Antibody Fv variants against a DUF2007 domain-containing protein

Target, a DUF2007 domain-containing protein from Flavobacteriaceae: MKNNSDTLVTVLTASLIHEIHIAKALLANEGINSFIFDENITTTIGTAFVDGYKLKVNARDFDNAKQLLLDLNTDE

Starting Fv, with heavy (HC) and light (LC) chains each numbered sequentially: VH: QVQLVQSGAEVKKPGASVKVSCKAFGYIFTRDYIHWVRQAPGQGLEWVGWILPRSGGTNYAQKFQGRVTMTRDTSISTAYMELSRLRSDDTAVYYCARDNIFQNAFDIWGQGTMVTVSS VL: DIQMTQSPSSVSASVGDRVTIACRASESIGADLNWYQQRPGKAPQLLIYAAFLLESGVPSRFSGSGSGTDFTLTINSLQPEDFATYYCQQSQGGIVTFGGGTKLEIK

Backbone model:
């Protein structure tokens, strides 16, 4: 039976793909599966132009994923 | 506490411009997007556009292309929205809102700035 | 742009009632759907993000469901402070659209 815990929800929006890959790797190190989505705009010459990247997790992992990623963005 | 504080109400004549400010407190201003949303009296919410303070990059609703400019000053954690060539149907409350990159949602809203355009 | 159709535009209800508000997207938005509450004379406030996740401090009588194009906000056992206008919102492709709003009034 599918429930809301299996729904993919956005835990990070970033403008640079490598920021998303770093976040995905950190979540994977803590055992959290995550998935990259982009909101593509293709240019005339075939170069992908992305307005932003989204990293999604299963909803059951959202609170833990959010806390882990917030810890990485701790300021000074 | 996290908050957004906006500049005060404005009364303008048609054809003028208005610039509304939105000062951020209590979070890293450059981390999250700032959106501008307006609401005409008795009407629903209408998106105007966003700015990413880190880069200054913007995206405007098609309706406002050519009339709106969004800027920011990261040294004072303040975003601005300027709307030019005002007309009476621009009369609205203008809100700024933080789009939290960890929720993909507008979790903090300014108090709103009433802009009245009348002859 | 993705259009968001909200229904009903208004609803009259009594304290203690259960109310359901619908929001439909013109194309799939996954679970990237947010709900806001706006009390008269106030700025909107985030209630629900990701279709069904409650914002901090939001009472558990509020719930959201749906994915794809069809979404609902449910309020169990209405309280006096719940009489407000409710908006759904999406942001695919960096372009934001709101539903037209649902005004919840005292019967």
């Amino acid at each position: 039976m599918k429930n809301n815990s299996d729904t993919l929800v956005t835990v990070l929006t970033a403008s640079l793909i490598h920021e998303i890959h770093i976040a995905k790797a950190l979540l994977a190190n803590e055992g959290i599966n995550s998935f990259i989505f982009d909101e593509n705009i293709t240019t005339t010459i075939g170069t992908a132009f992305v307005d932003g990247y989204k990293l999604k997790v299963n909803a059951r992992d959202f609170d833990n994923a959010k806390q882990l990623l917030l810890d990485l963005n701790t300021d000074e | 506490q996290v908050q957004l504080v906006q500049s005060g109400a404005e009364v303008k004549k048609p054809g003028a411009s208005v610039k509304v400010s939105c000062k951020a407190f209590g979070y890293i201003f450059t981390r999250d997007y700032i959106h501008w949303v307006r609401q005409a009296p008795g009407q629903g919410l209408e998106w105007v556009g966003w700015i990413l303070p880190r880069s200054g990059g913007t995206n405007y609703a098609q309706k406002f292309q050519g009339r709106v400019t969004m800027t920011r000053d990261t040294s004072i954690s303040t975003a601005y929205m300027e709307l030019s060539r005002l007309r009476s149907d621009d009369t609205a409350v203008y809100y700024c809102a933080r789009d939290n990159i960890f929720q993909n949602a507008f979790d903090i809203w300014g108090q709103g700035t009433m802009v009245t355009v009348s002859s | 742009d993705i259009q968001m159709t909200q229904s009903p535009s208004s609803v009259s209800a009594s304290v203690g009632d259960r109310v359901t508000i619908a929001c439909r997207a013109s194309e799939s938005i996954g679970a990237d759907l947010n709900w806001y509450q706006q009390r008269p004379g106030k700025a909107p406030q985030l209630l629900i993000y990701a279709a069904f996740l409650l914002e901090s401090g939001v009472p558990s009588r509020f719930s959201g469901s749906g994915s794809g194009t069809d979404f609902t906000l449910t309020i169990n056992s209405l309280q006096p402070e719940d009489f407000a206008t409710y908006y759904c919102q999406q942001s695919q492709g960096g372009i934001v659209t709101f539903g037209g709003g649902t005004k919840l009034e005292i019967k």

All structures and outcomes here are computed predictions, and none has been checked by experiment.

Round 1 combines HC Y33->H, HC R54->N and LC F52->Y. Note: these edits are expected to weaken the complex relative to the starting Fv, which stays the template. In the template, HC R54 forms a salt bridge with target E19 and a hydrogen bond to S15, LC F52 lies against target N4, T7, V9 and A59, and HC Y33 grazes target T13 and D51. Neutral asparagine cannot keep a salt bridge, but the variant has no reliable placement and no edit can be singled out.

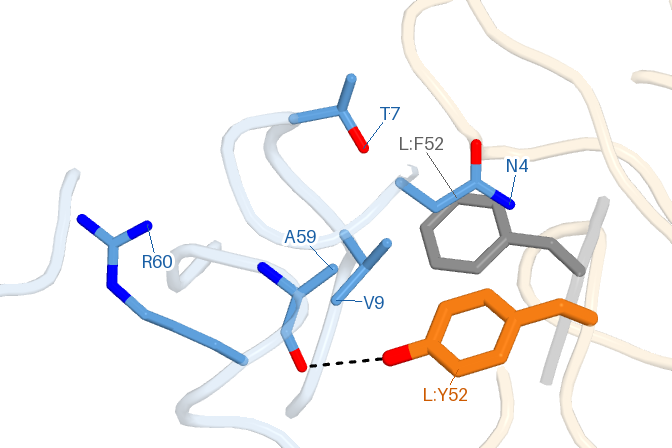
LC F52->Y beside target N4, T7, V9, A59 and R60, with the old side chain gray, the new one orange and target residues blue. Throughout, dashed lines are the polar contacts of just the one model drawn; the text goes by what most predictions agree on, which may be fewer bonds.

Round 2 is the entry for LC F52->Q alone. Predicted verdict: impaired binder. A flexible polar amide replaces the ring that covers target N4, T7, V9 and A59. Its contacts are uncertain, but the loss suggests that the nonpolar surface of target V9 and A59 prefers a hydrophobic partner.

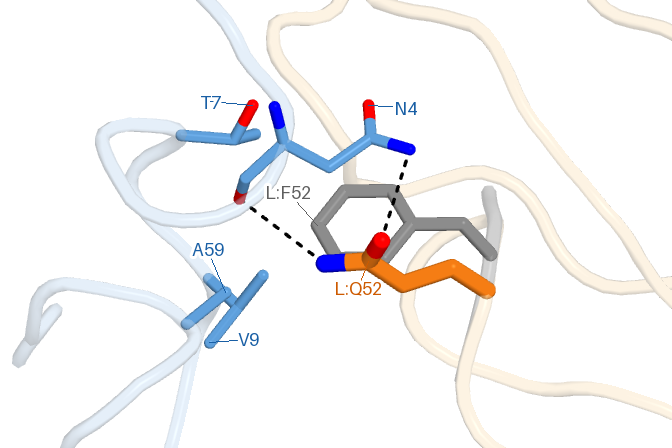
LC F52->Q with target N4, T7, V9 and A59.

Round 3 makes HC W50->N, HC I101->M and HC F102->T, and the computed effect on binding is unfavorable. In the template's CDR-H3, HC I101 rests on target L12 and T13, with a backbone-to-backbone hydrogen bond to T13, while HC F102 sits against target L12, K66, L69, L70 and N73. HC W50 only brushes target D51. Threonine is probably too small to cover the leucines, though the edits are confounded and the variant's geometry is unresolved.

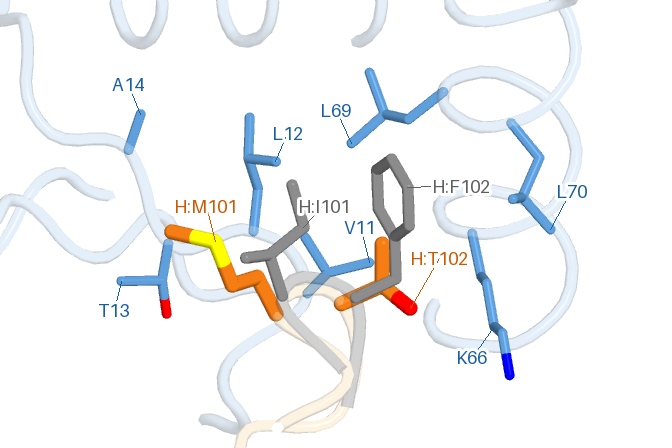
HC F102->T and HC I101->M, laid onto the template's pose, near target L12, T13, K66, L69 and L70.

Round 4 tries HC F102->L, which in the model seems to disfavor complex formation relative to the template. Leucine keeps the hydrophobic character but gives up the broad, flat ring. No dependable pose emerges, so it is only an inference that the patch around target L12, L69 and L70 needs size and shape as well as a greasy side chain.

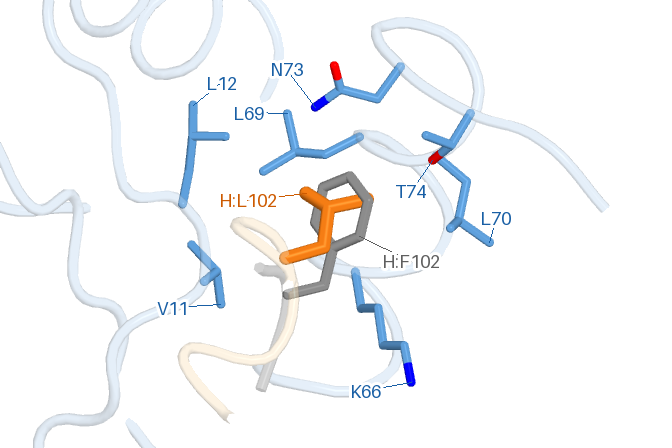
HC F102->L with target L12, K66, L69, L70 and N73.

In round 5, if we introduce HC R31->S, what we expect is looser binding. The CDR-H1 arginine makes only glancing contact with target L70, and the serine variant cannot be placed with confidence. The contacts do not explain this result.

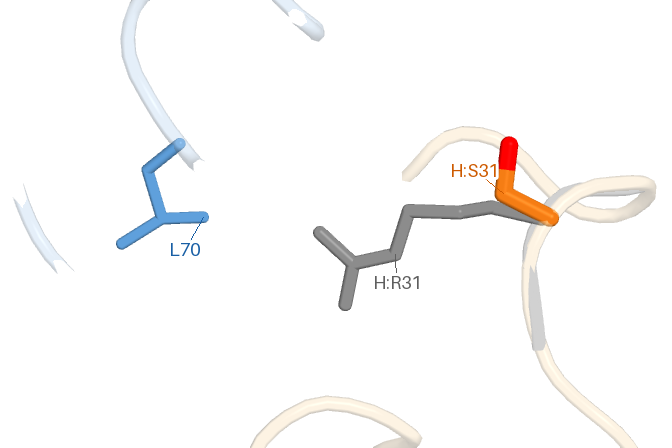
HC R31->S, overlaid on the template's pose, next to target L70.

Round 6 joins HC Y33->H, HC W50->L and HC F102->Q, and the variant's predicted binding underperforms the template. HC Y33 and HC W50 are marginal contacts near target D51, whereas HC F102 is well seated on the target's leucines. A polar amide on that patch is a plausible cost, but it is not isolated and the new arrangement is unclear.

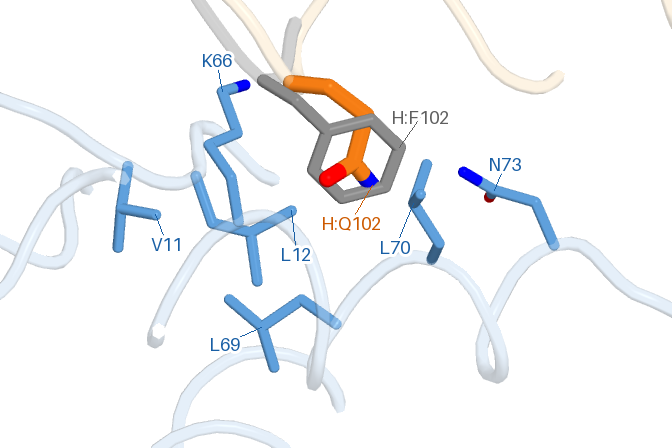
HC F102->Q among target L12, K66, L69, L70 and N73.

Round 7 pairs HC W50->M with HC F102->E. Note: the pair is expected to weaken the complex greatly. In the template's pose, glutamate would bring a charge against target L12, L69 and L70, where shedding water is costly. Nearby target K66 apparently offers no rescue, although no trustworthy structure shows this and the methionine may contribute.

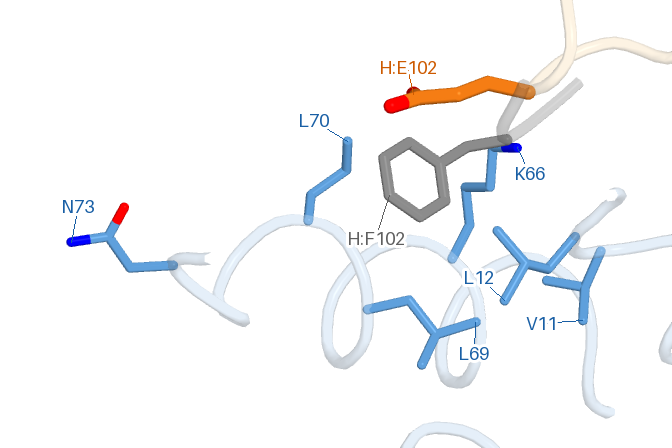
HC F102->E with target L12, K66, L69, L70 and N73.

Round 8 is the entry for LC A31->F with LC G93->I. Predicted verdict: impaired binder. LC A31 skims target T7 and L8, and LC G93 makes a backbone hydrogen bond to target E39. Both edits add bulk, which could crowd the target or reshape CDR-L3 where glycine gives it freedom. The pose is too uncertain to tell.

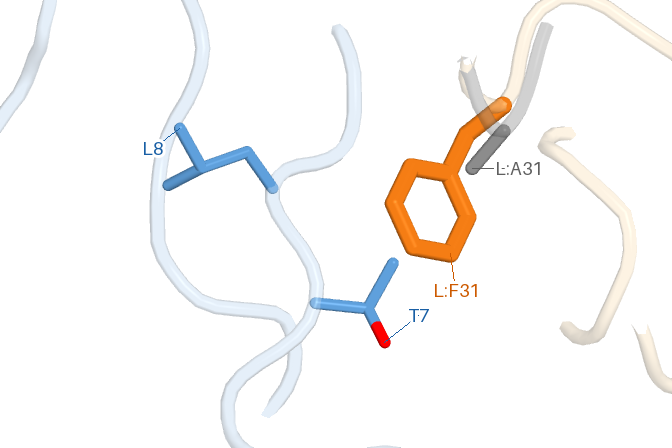
LC A31->F, laid onto the template's pose, beside target T7 and L8.

Round 9 makes HC I101->V and LC I29->V, and the modelled effect on binding is unfavorable. Each side chain loses a carbon. HC I101 touches target L12 and T13, while LC I29 has no lasting target contact and may instead support CDR-L1. With no settled structure for the variant, either trim could be responsible.

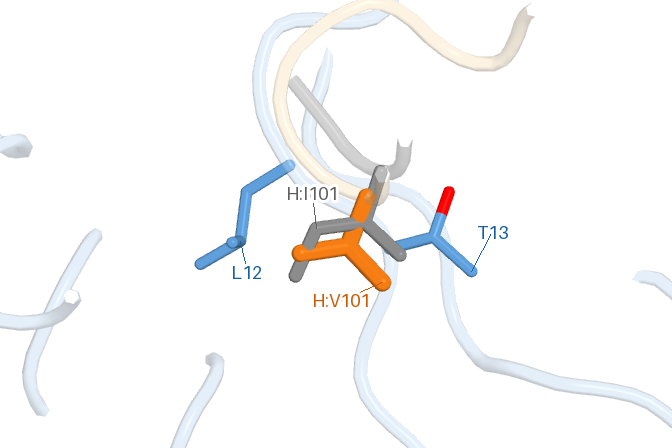
HC I101->V with target L12 and T13.

Round 10 tries HC I28->K with LC D32->H, which in the model seem to disfavor complex formation strongly. HC I28 leans on target D75, and LC D32 forms salt bridges with target K54 and K56 plus a hydrogen bond to T10. A mostly neutral histidine cannot replace a carboxylate beside those lysines. That is the likelier cause, though the edits arrive together and the new contacts are unknown.

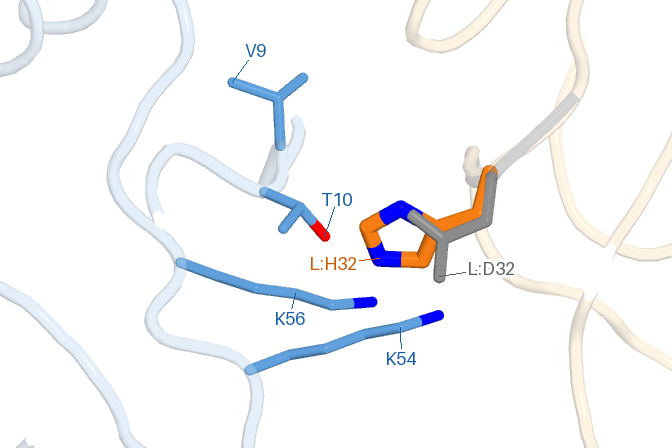
LC D32->H, overlaid on the template's pose, with target V9, T10, K54 and K56.

In round 11, if we introduce HC N100->E, HC F102->Y and LC A31->N, the prediction is looser binding. HC N100 has no stable target partner, and LC A31 sits at the fringe by target T7 and L8. Tyrosine keeps the ring of HC F102 but adds a hydroxyl that the leucine patch may not accommodate. The variant is not reliably positioned, and any of these edits could matter.

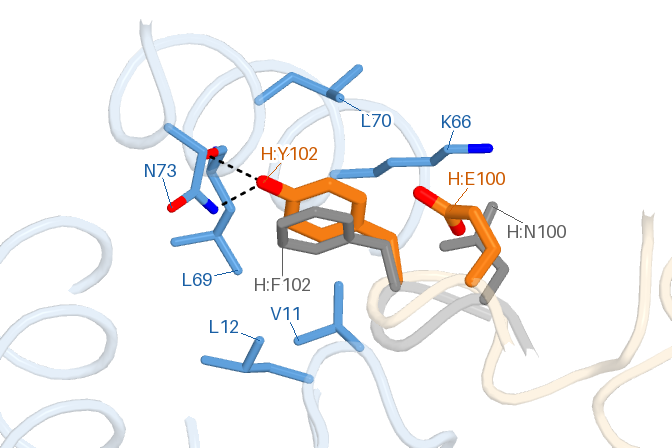
HC F102->Y and HC N100->E near target L12, K66, L69, L70 and N73.

Round 12 pairs HC W50->I with HC Q103->I. The variant's predicted binding outperforms the template, and it becomes the new template. HC I50 brushes target D51 as tryptophan does, while HC I103 keeps light contact with target T10 and K66 and now reaches F62, a suitable neighbor for a nonpolar side chain. Elsewhere, LC S91 gains a backbone hydrogen bond to target K54, LC Q92 settles against target E39, and HC R54 loses its hydrogen bond to target S15. This suggests a small reseating of the Fv that neither edit can claim alone.

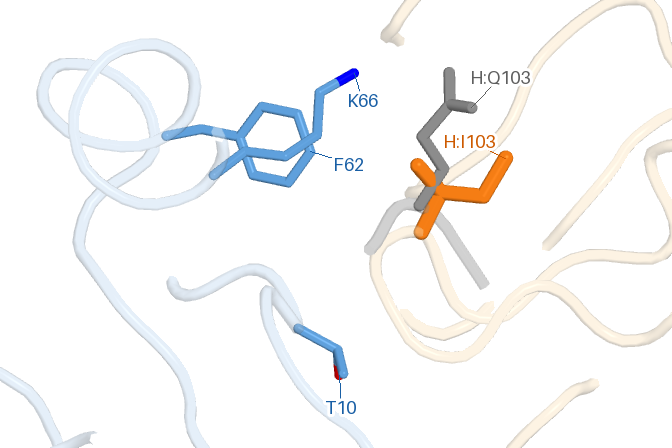
HC Q103->I with target T10, F62 and K66.

Round 13 makes HC G57->A. Note: this edit is expected to strengthen the complex, and it is carried forward. Neither residue holds a steady contact with the target, so the contacts give no explanation. Alanine may stiffen CDR-H2, but that is conjecture.

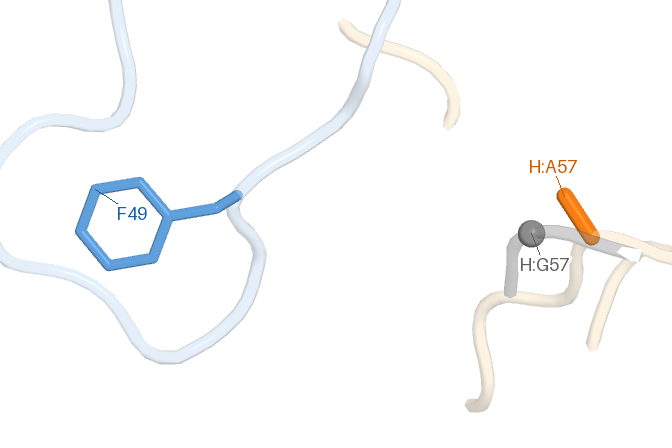
HC G57->A with target F49.

Round 14 is the entry for LC Q92->E. Predicted verdict: severely impaired binder, so the template keeps glutamine. The neutral amide rests against target E39. Glutamate has nearly the same shape and gains a salt bridge with target K56, but it also puts a negative charge close to target E39. The repulsion appears to outweigh the new ion pair.

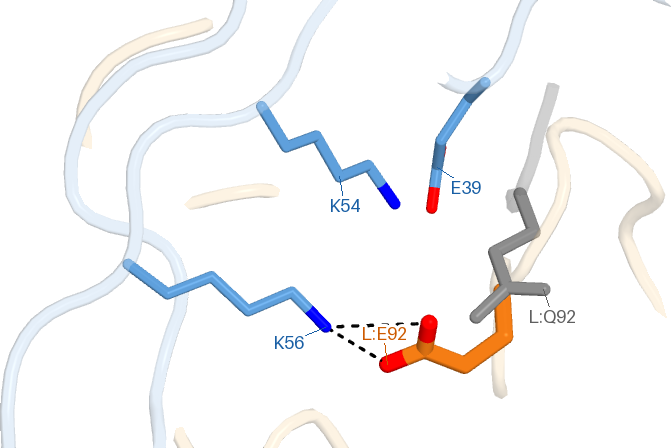
LC Q92->E with target E39, K54 and K56.

Round 15 makes HC D99->L, HC I101->V and LC S91->D. The computed effect on binding is favorable, and all three enter the template. LC D91 forms a salt bridge with target K54 in place of serine's backbone hydrogen bond. HC V101 keeps the backbone pairing with target T13 and packs there instead of on L12, while HC position 99 has no steady target contact before or after. HC Y33 gains a hydrogen bond to the backbone of target S15, HC N104 gains one to target T13, and LC Q92 no longer packs against target E39. The salt bridge is an appealing explanation, but it is not isolated. HC I101->V also appears in the unfavorable round 9, so its own effect remains open.

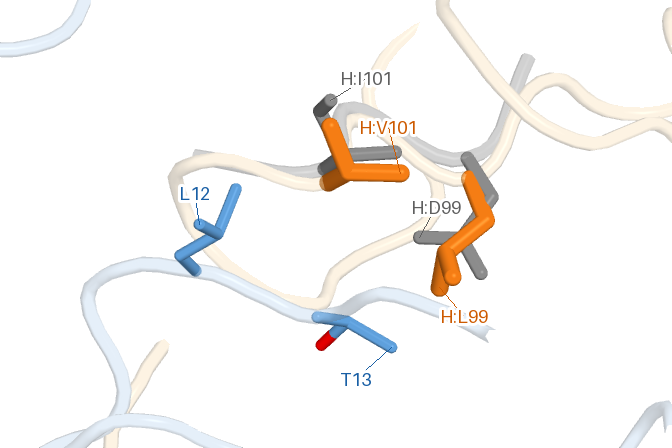
HC I101->V and HC D99->L with target L12 and T13.

Round 16 tries HC R54->I with HC V101->H, which in the model seem to disfavor complex formation strongly and are not kept. HC I54 loses the salt bridge with target E19 and finds no replacement. HC H101 retains the backbone bond to target T13 and lies against L12 and T13, while HC R31 gains a hydrogen bond to target N73 and a salt bridge with D75. Losing the E19 pairing is the more visible cost, though histidine may also suit its site poorly.

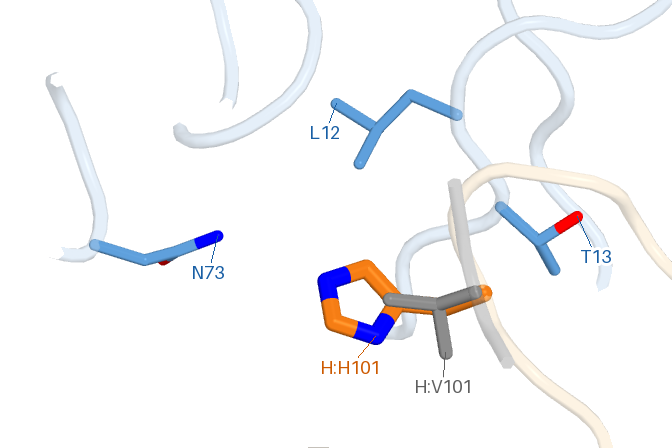
HC V101->H with target L12, T13 and N73.

The top-ranked design is the round 15 variant, predicted to bind far better than the start. It carries HC W50->I, G57->A, D99->L, I101->V and Q103->I, together with LC S91->D.

Its sequence: VH: QVQLVQSGAEVKKPGASVKVSCKAFGYIFTRDYIHWVRQAPGQGLEWVGIILPRSGATNYAQKFQGRVTMTRDTSISTAYMELSRLRSDDTAVYYCARLNVFINAFDIWGQGTMVTVSS VL: DIQMTQSPSSVSASVGDRVTIACRASESIGADLNWYQQRPGKAPQLLIYAAFLLESGVPSRFSGSGSGTDFTLTINSLQPEDFATYYCQQDQGGIVTFGGGTKLEIK

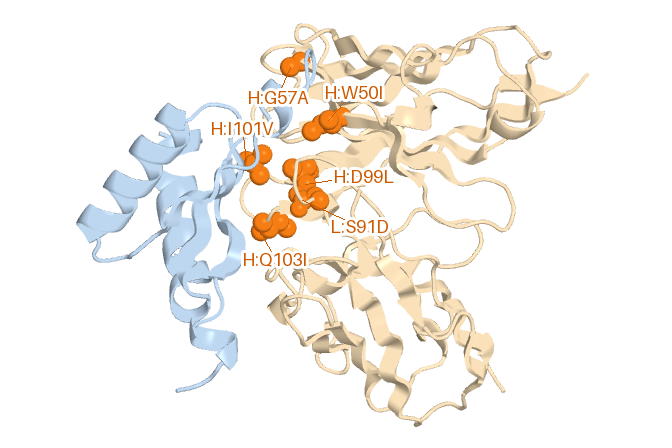
The whole final complex, with the target pale blue, the binder pale orange and side chains that differ from the start as orange spheres.

In this confidently modelled interface, the predictions favor hydrophobic cover on the target's nonpolar patches. HC F102 sits on target L12, K66, L69 and L70, and LC F52 on target N4, T7, V9 and A59. Every variant replacing either phenylalanine ranks lower, though only HC F102->L and LC F52->Q are tested alone. Around them, LC Y49 and L53 cover target F62, LC A50 meets target V9, HC I103 meets target K66 and HC N59 meets target V50.

The predictions also favor matched charges, with aspartates at LC 32 and 91 for the target's K54 and K56 patch and arginine at HC 54 for target E19. Along the target strand, a compact hydrophobic residue at HC 101 pairs its backbone with target T13. Hydrogen bonds from HC N104, HC Y33 and the LC G93 backbone reach target T13, S15 and E39 respectively. Arginine at HC 31 and alanine at HC 57 are preferred for reasons the contacts do not show.

What the predictions disfavor is a smaller or more polar residue at either phenylalanine, and an acid at LC 92 beside target E39, even though the best design carries one next door at LC 91. On the weaker evidence of combined edits, they also argue against removing the charge at LC 32 or HC 54, or adding bulk at LC 31 and 93.